# Reading a minibinder's interface with a hemerythrin-like protein

The starting design is a 68-residue minibinder whose two helices lie against a mostly helical surface of its target, a bacterial hemerythrin-like domain-containing protein. Nothing here is measured in a lab: structures are computed, and each effect is judged by how a prediction model rates the interface.

Target sequence: MIIERLSQEHLNIEKLLAILERELEVFDRGDRADYEVIHAVISYFEVYPEVYHHPQEDLVFAKLRARDPAAAAKVGDLAREHQKGAQLLRRVAQAVDSVLAKRGILREDVDLIIRDFIAHERRHMRMEDRDFFPVAVKVLEPHDWTEIASAATSHNDPLFSDVAEERFDTLRAHILRLEQEADAERK

Starting design: MSKRERNRERRRKIRLVLRELFKYYKKFVKQYDALSDAGGSEEELAKLQKKNDKQMNKYLKELEKLMS

Predicted starting complex, target first:
């Protein structure tokens, strides 16, 4: 079921956010953050959540709004939340690129930009896990879920193919391993 | 070359492969969307997808070698 998959993806996204947070803690202690690890995580976010995860959530939300406008209103404006997340991510990507290009950006500014992104993503996923997903499961009927699944696959978008999804699982695993190696180097 | 030096060099190579992988994939997405918007056939889109799959597999194989 798509909601179970989206919830599992939130757990994986949280693992990547934890990597970013750990690099901020390294910086806060006066140590050198691994901006190459940060860059890898940001590159993943620029592809997977923006292209795969959020469009599926938008399909679910459209059905919720059609079935129960009052419940959808209590959830909020999901598309705006996704747009804000994308905006924050672009700011992070630009800041990290500036660090790696050795342009004169203040590391405190990079820290604040990354912190804003992490806070937004965590709050957004928490709202979805606690408020949006449970309401959608209660309100949507079996044929709504069938229509959502059909809409996701009928676009013939490579972003919804099983092959693309498997590759991003593999990439996620490599990013996590790279963080483990970075931690080992610091000891 | 020490073990630490070998590990540092291996990590640098991994980061470079990841950077190239995501650069290629972002370019692929733009190409796919452009072809779809231009009315590309399912066969043309599938061919572009297969080309992307081949390149992604090459990057993933390189990552696996570097991670082993």
């Amino acid at each position: 079921m798509i909601i179970e998959r989206l919830s599992q993806e939130h757990l994986n996204i949280e693992k990547l956010l934890a990597i970013l947070e750990r690099e901020l803690e390294v910086f806060d202690r006066g140590d050198r953050a691994d901006y190459e690890v940060i860059h890898a995580v940001i590159s993943y976010f620029e592809v997977y959540p923006e292209v795969y995860h959020h469009p599926q959530e938008d399909l679910v939300f459209a059905k919720l709004r059609a079935r129960d406008p009052a419940a959808a209103a209590k959830v909020g404006d999901l598309a705006r939340e996704h747009q804000k997340g994308a905006q924050l991510l672009r700011r992070v990507a630009q800041a990290v690129d500036s660090v790696l290009a050795k342009r004169g950006i203040l590391r405190e500014d990079v820290d604040l930009i990354i912190r804003d992104f992490i806070a937004h993503e965590r709050r957004h996923m928490r709202m979805e896990d606690r408020d949006f997903f449970p309401v959608a499961v209660k309100v949507l009927e079996p044929h709504d879920w069938t229509e959502i699944a059909s809409a996701a696959t009928s676009h013939n978008d490579p972003l919804f193919s099983d092959v693309a999804e498997e590759r991003f699982d593999t990439l996620r695993a490599h990013i996590l391993r790279l963080e483990q190696e970075a931690d080992a180097e610091r000891k | 070359m020490s073990k630490r030096e070998r590990n540092r060099e291996r990590r640098r190579k991994i980061r470079l492969v990841l950077r190239e992988l995501f650069k290629y994939y972002k370019k692929f997405v733009k190409q796919y969307d452009a072809l779809s918007d231009a009315g590309g056939s399912e066969e043309e889109l599938a061919k572009l997808q297969k080309k992307n799959d081949k390149q992604m597999n090459k990057y993933l194989k390189e990552l696996e070698k570097l991670m082993s």

Early in the binder's first helix, Arg10, Arg11, Arg15 and Arg19 form salt bridges with an acidic patch made of target Asp34, Glu36, Glu181 and Glu185. Further along, binder Leu21, Phe22 and Tyr25 settle among target residues including Val47, Phe168 and Leu171. The second helix runs past target Arg167 and His174. This design is the current lead until a variant outperforms it.

## 1. p.Ile14Val

What happens when p.Ile14Val trims one carbon from a side chain in the binder's first helix?

Prediction: The variant comes out far behind the current lead and is dropped. Binder Ile14 rests against target Leu178, whereas with valine the model cannot place the binder reliably. Reduced packing may matter in this particular sequence, but there are no trustworthy new contacts to confirm it.

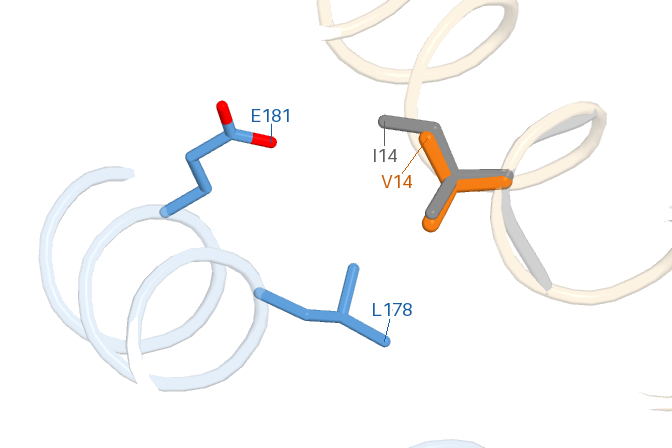
The p.Ile14Val variant is laid onto the earlier design's pose, with the old side chain gray, the new one orange, and target Leu178 and Glu181 blue. The close-ups each come from a single predicted structure, whose polar contacts are dashed; the text goes by what most predictions agree on, which may be fewer bonds.

## 2. p.Tyr25Val

How does the binder fare when p.Tyr25Val replaces a first-helix aromatic ring with a small branched group?

Prediction: It scores far below the current lead. Binder Tyr25 nestles against target Val47, Leu159 and Phe168 and hydrogen-bonds to target Tyr52, while the variant has no dependable docked position. Valine has neither the ring's reach nor its hydroxyl, which probably explains the loss.

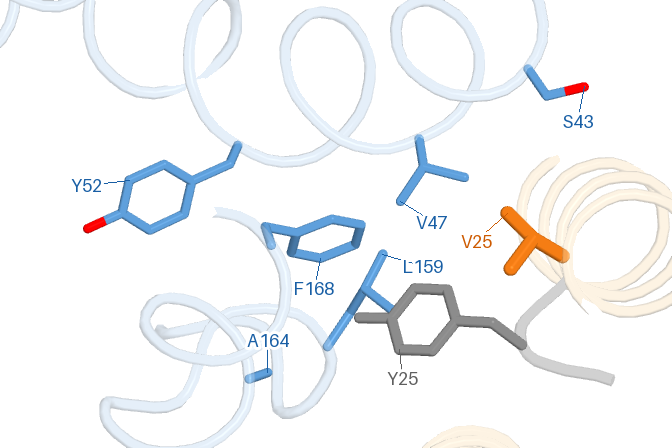
The p.Tyr25Val edit is shown among target Val47, Tyr52, Leu159 and Phe168.

## 3. p.Arg10Asn

What follows from p.Arg10Asn, which puts a short, neutral amide in the first helix?

Prediction: This variant is expected to be a much weaker binder than the current lead. Binder Arg10 forms a salt bridge with target Glu181, and with asparagine the whole placement becomes uncertain. Losing that charge pair is a plausible cause.

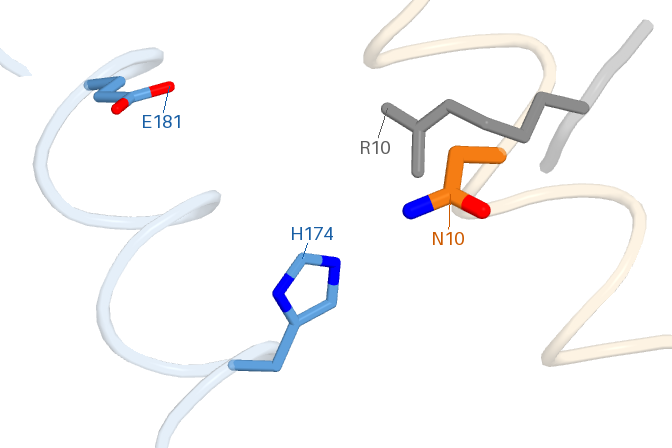
The p.Arg10Asn edit appears beside target His174 and Glu181.

## 4. p.Ile14Met

How does a longer, unbranched side chain, introduced by p.Ile14Met, suit the first helix?

Prediction: The variant heavily underperforms the current lead in silico. The contact between binder Ile14 and target Leu178 gives way to an unreliable complex. Methionine is also hydrophobic, so its shape or flexibility may be the difficulty.

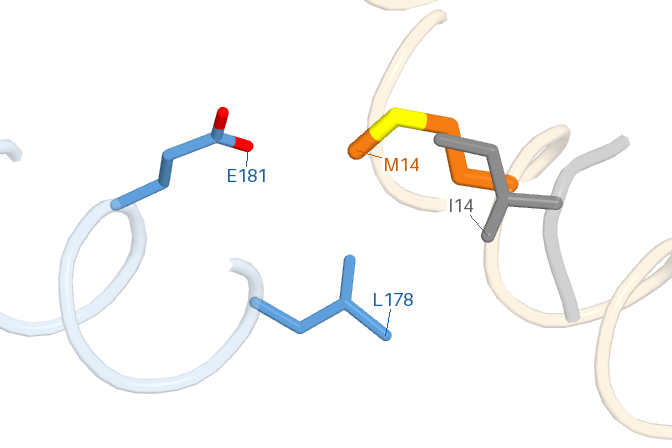
Target Leu178 and Glu181 are drawn around p.Ile14Met.

## 5. p.Asn7Asp

What does p.Asn7Asp do by adding a negative charge early in the first helix?

Prediction: It puts the variant far behind the current lead. Binder Asn7 only grazes target Glu185, yet the aspartate version finds no convincing pose. Since the two side chains are similar in shape, repulsion from the acidic patch is a reasonable guess.

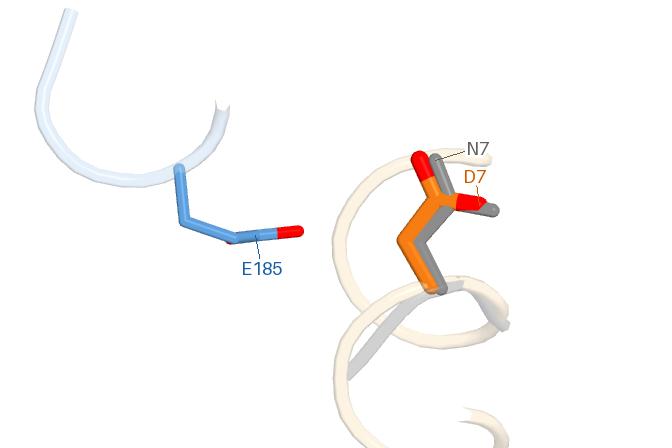
The p.Asn7Asp variant is overlaid on the earlier design's pose near target Glu185.

## 6. p.Arg8Asn

One position along, what comes of removing a positive charge with p.Arg8Asn?

Prediction: The variant scores far below the current lead. Binder Arg8 makes only glancing contact with target Glu185, and the asparagine version cannot be placed with confidence. So faint a contact does not explain the drop, though longer-range attraction might contribute.

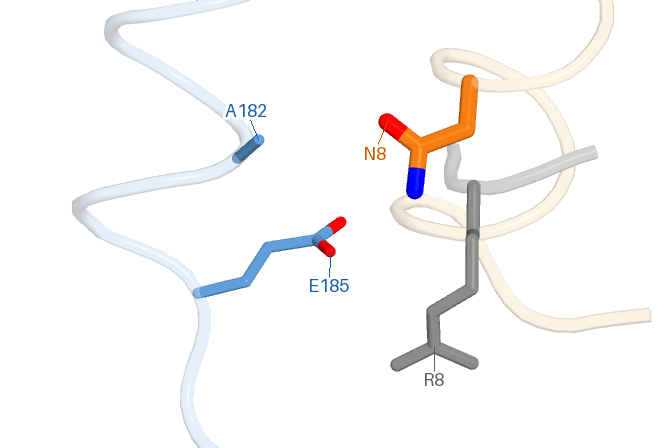
The p.Arg8Asn edit is drawn with target Ala182 and Glu185.

## 7. p.Arg11Met

What if p.Arg11Met keeps a long side chain in the first helix but makes it neutral?

Prediction: Much weaker binding is expected than for the current lead. Binder Arg11 bridges to target Asp34 and Glu185 while lying against target Leu178; the variant has no reliable pose. Methionine can offer packing but no salt bridges, suggesting that the charged tip matters.

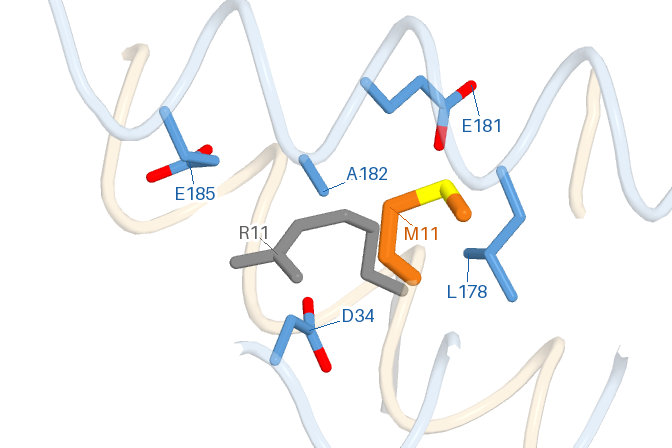
The p.Arg11Met variant is laid onto the earlier design's pose beside target Asp34, Leu178 and Glu185.

## 8. p.Arg11Leu

How does p.Arg11Leu, a branched, helix-friendly choice at the same position, compare?

Prediction: It comes out far behind the current lead. Leucine cannot reproduce arginine's salt bridges to target Asp34 and Glu185, and the docking is again uncertain. Hydrophobic contact alone seems insufficient here.

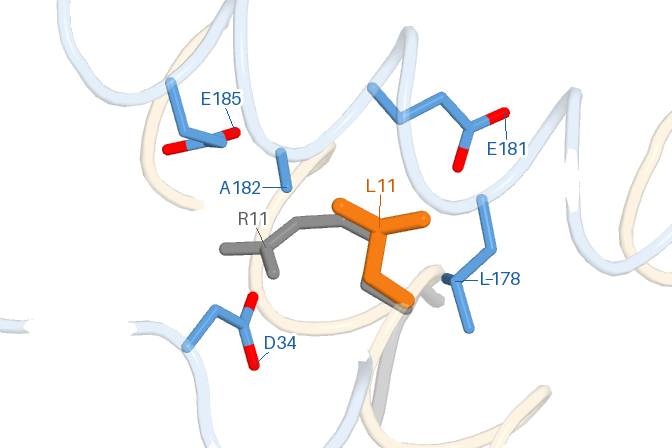
Target Asp34, Leu178 and Glu185 surround p.Arg11Leu, overlaid on the earlier design's pose.

## 9. p.Arg4Ser

Near the beginning of the first helix, what is the effect of p.Arg4Ser?

Prediction: The variant underperforms the current lead by a wide margin in silico. Binder Arg4 merely brushes target Glu185, but with serine no trustworthy complex emerges. The contacts leave this unexplained, although the binder again loses positive charge near an acidic surface.

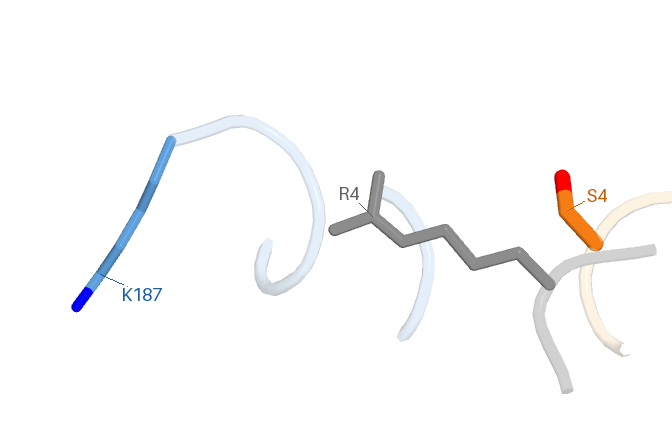
The p.Arg4Ser edit is shown with target Lys187.

## 10. p.Leu18Pro

What happens when p.Leu18Pro places proline midway along the first helix?

Prediction: The variant scores below the current lead, which is still the starting design. Binder Leu18 lightly touches target Ala40, Leu171 and Leu178, whereas proline keeps no consistent contact. Proline lacks the backbone hydrogen used in helical hydrogen bonds, so it may also distort the helix.

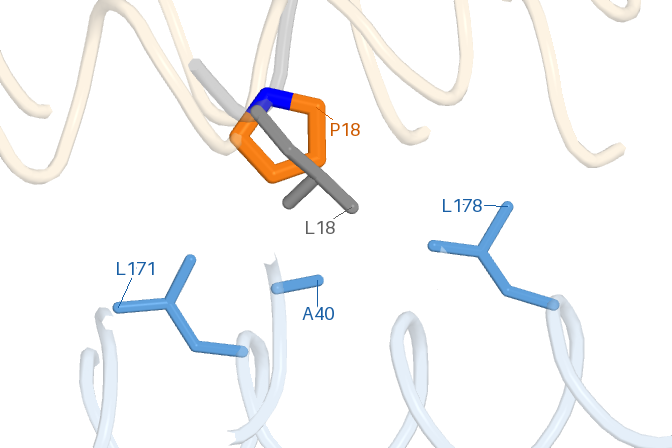
Target Ala40, Leu171 and Leu178 frame p.Leu18Pro.

## 11. p.Lys26Leu

How does p.Lys26Leu, exchanging a charge for a hydrophobic group later in the first helix, turn out?

Prediction: It comes out far ahead and becomes the current lead. Binder Lys26 lies against target Glu46 and Val47, forming a salt bridge with the former; leucine only skims target Val47 and Val51. Elsewhere, binder Arg12 now meets target Glu36 and binder Arg15 meets target His39, while binder Arg8 approaches the like-charged target Arg32.

Leucine may suit the valine surface and let the helix seat differently, but its own light contacts hardly account for so large a gain.

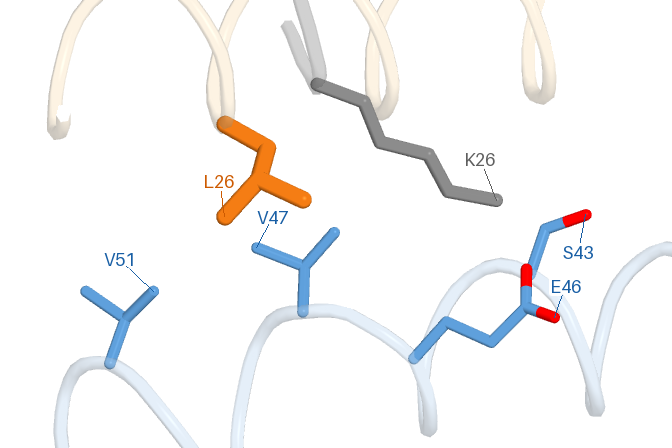
The p.Lys26Leu edit appears with target Ser43, Glu46, Val47 and Val51.

## 12. p.Ile14Val

With binder Leu26 in place, what does p.Ile14Val do?

Prediction: This time it outperforms the current lead in silico and is carried forward. Valine rests on target Leu178 just as isoleucine does, and binder Phe28 gains contact with target Leu159. The same edit does very poorly in the starting design, so its effect appears to depend on how the rest of the helix sits.

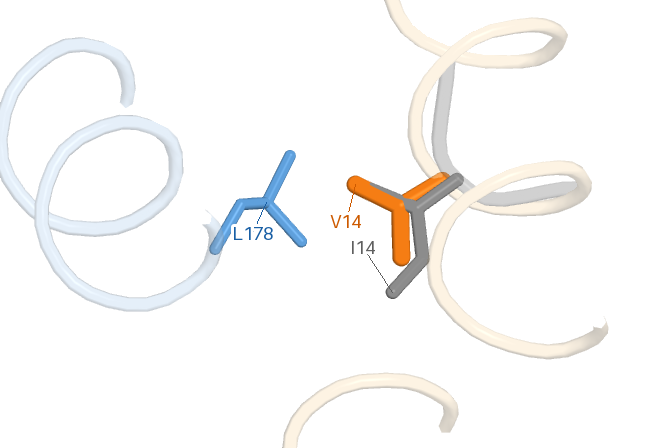
The p.Ile14Val edit is drawn beside target Leu178.

## 13. p.Arg11Lys

What results when p.Arg11Lys swaps one positive first-helix side chain for another?

Prediction: The variant is expected to be a much weaker binder, so arginine stays. In the current lead, binder Arg11 pairs with target Asp34, Glu181 and Glu185 and presses against target Leu178 and Ala182. Lysine keeps the others but loses Glu181 and Ala182, and binder Arg15 loses touch with target Ala40. Arginine's broad guanidinium group probably supplies reach and hydrogen bonding that charge alone cannot.

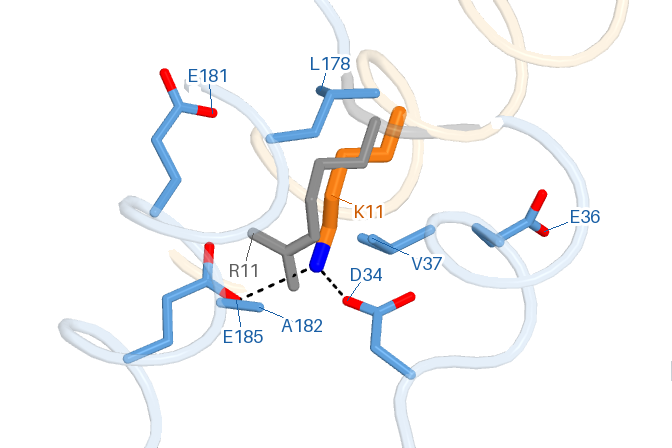
The p.Arg11Lys edit sits among target Asp34, Leu178, Glu181, Ala182 and Glu185.

## 14. p.Asn7Ala

How does the first helix respond when p.Asn7Ala removes an amide?

Prediction: The variant scores about level with the current lead and is not kept. Binder Asn7 now leans on target Glu181, while alanine just grazes target Glu185, and binder Phe28 loses contact with target Leu159. The amide seems dispensable, which fits the idea that aspartate's earlier problem is its charge.

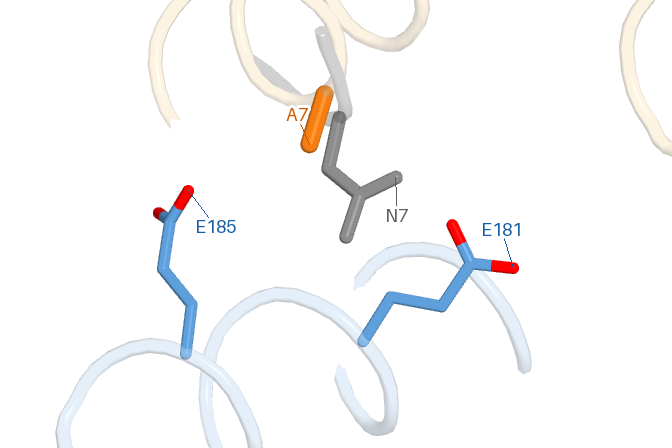
Target Glu181 and Glu185 are shown with p.Asn7Ala.

## 15. p.Asn57Asp

In the second helix, what does a negative charge from p.Asn57Asp bring?

Prediction: The result is roughly a tie, and the current lead stands. Aspartate turns a faint contact with target Arg167 into a salt bridge, but binder Tyr25 no longer rests on target Val47. These changes may cancel, or the new bridge may simply add little.

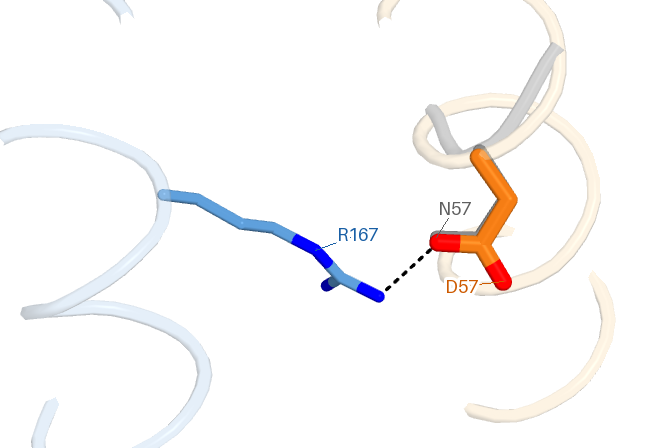
The p.Asn57Asp edit is drawn next to target Arg167.

## 16. p.Ser68Gly

What does p.Ser68Gly change in the loop at the binder's C-terminus?

Prediction: Expected binding is essentially unchanged, so the current lead keeps serine. Binder Ser68 has no persistent partner, and glycine scarcely reaches target Arg177. This position probably contributes little to the interface.

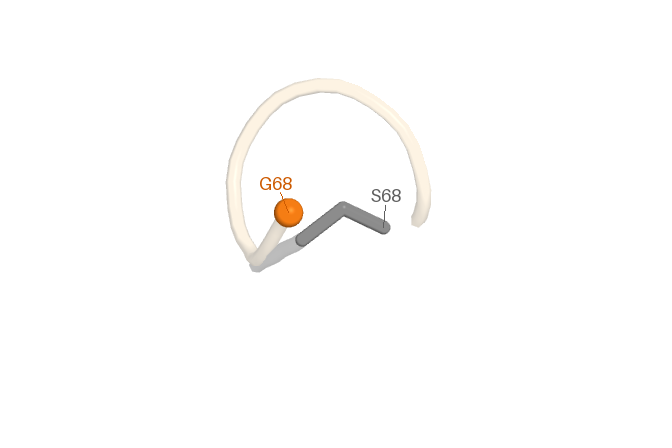
The p.Ser68Gly edit is shown with no target residue near enough to draw.

## 17. p.Arg19Glu

What happens when p.Arg19Glu reverses a charge midway along the first helix?

Prediction: The variant scores above the current lead and replaces it. Binder Arg19 by now lacks its original salt bridge to target Glu36 and simply lies against target His39. Glutamate preserves that contact but sits near target Asp97, a normally unfavorable meeting of like charges. The contacts do not explain the improvement.

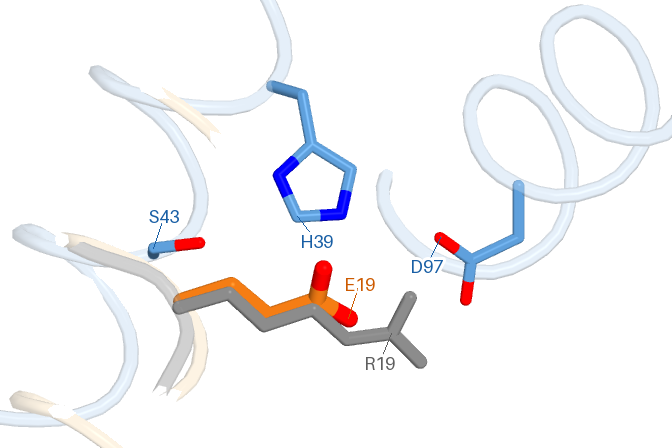
The p.Arg19Glu edit appears with target His39, Ser43 and Asp97.

## 18. p.Gln49Lys

How does p.Gln49Lys, adding a positive charge to the second helix, compare?

Prediction: It runs about even with the current lead and is not adopted. Glutamine and lysine both lie against target Pro158, which binder Phe28 also contacts in the variant. Either side chain's carbon stem can presumably provide this packing.

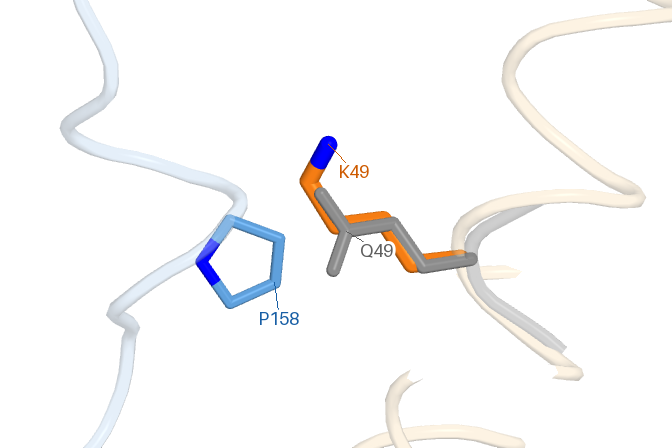
Target Pro158 is drawn beside p.Gln49Lys.

## What this target wants from a binder

The best design overall is variant 17, which carries p.Lys26Leu, p.Ile14Val and p.Arg19Glu. It comes out far ahead of the starting design in the prediction, with a confidently modelled interface.

Final design: MSKRERNRERRRKVRLVLEELFKYYLKFVKQYDALSDAGGSEEELAKLQKKNDKQMNKYLKELEKLMS

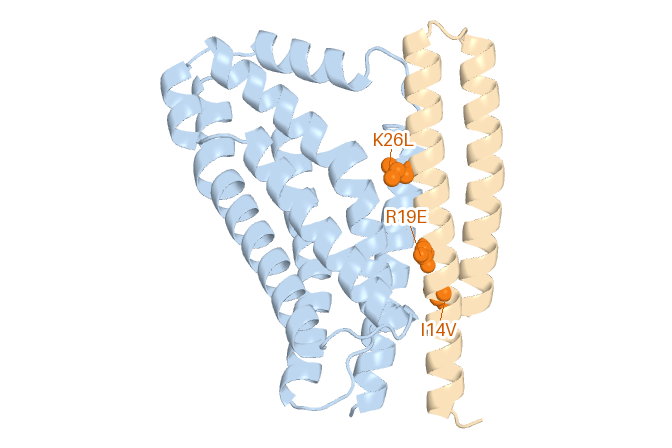
The whole final complex shows the target in pale blue and the binder in pale orange, with side chains that differ from the start as orange spheres.

At the target's acidic patch, the predictions favor arginine. Binder Arg11 pairs with target Asp34 and Glu185, and even lysine is a poor substitute, while binder Arg10 pairs with target Glu181. In the starting design, they also disfavor replacing binder Arg4 or Arg8 with short neutral residues, or putting aspartate at position 7.

Along the hydrophobic stretch, they favor binder Tyr25, whose ring packs into the target and whose hydroxyl reaches target Tyr52. Leucine is preferred to lysine at binder position 26. Against target Leu178, binder position 14 does best with a branched hydrophobic residue, valine once Leu26 is present. With both edits in place, glutamate outperforms arginine at binder position 19, for unclear reasons.

Binder Leu21, Phe22, Asp53, Met56, Leu60, Leu63 and Met67 also support the modelled interface, though no variant tests them, and the edits tried at binder positions 49, 57 and 68 make little difference. Above all, the predictions favor keeping the early arginines and Tyr25 intact and keeping proline out of the middle of the first helix.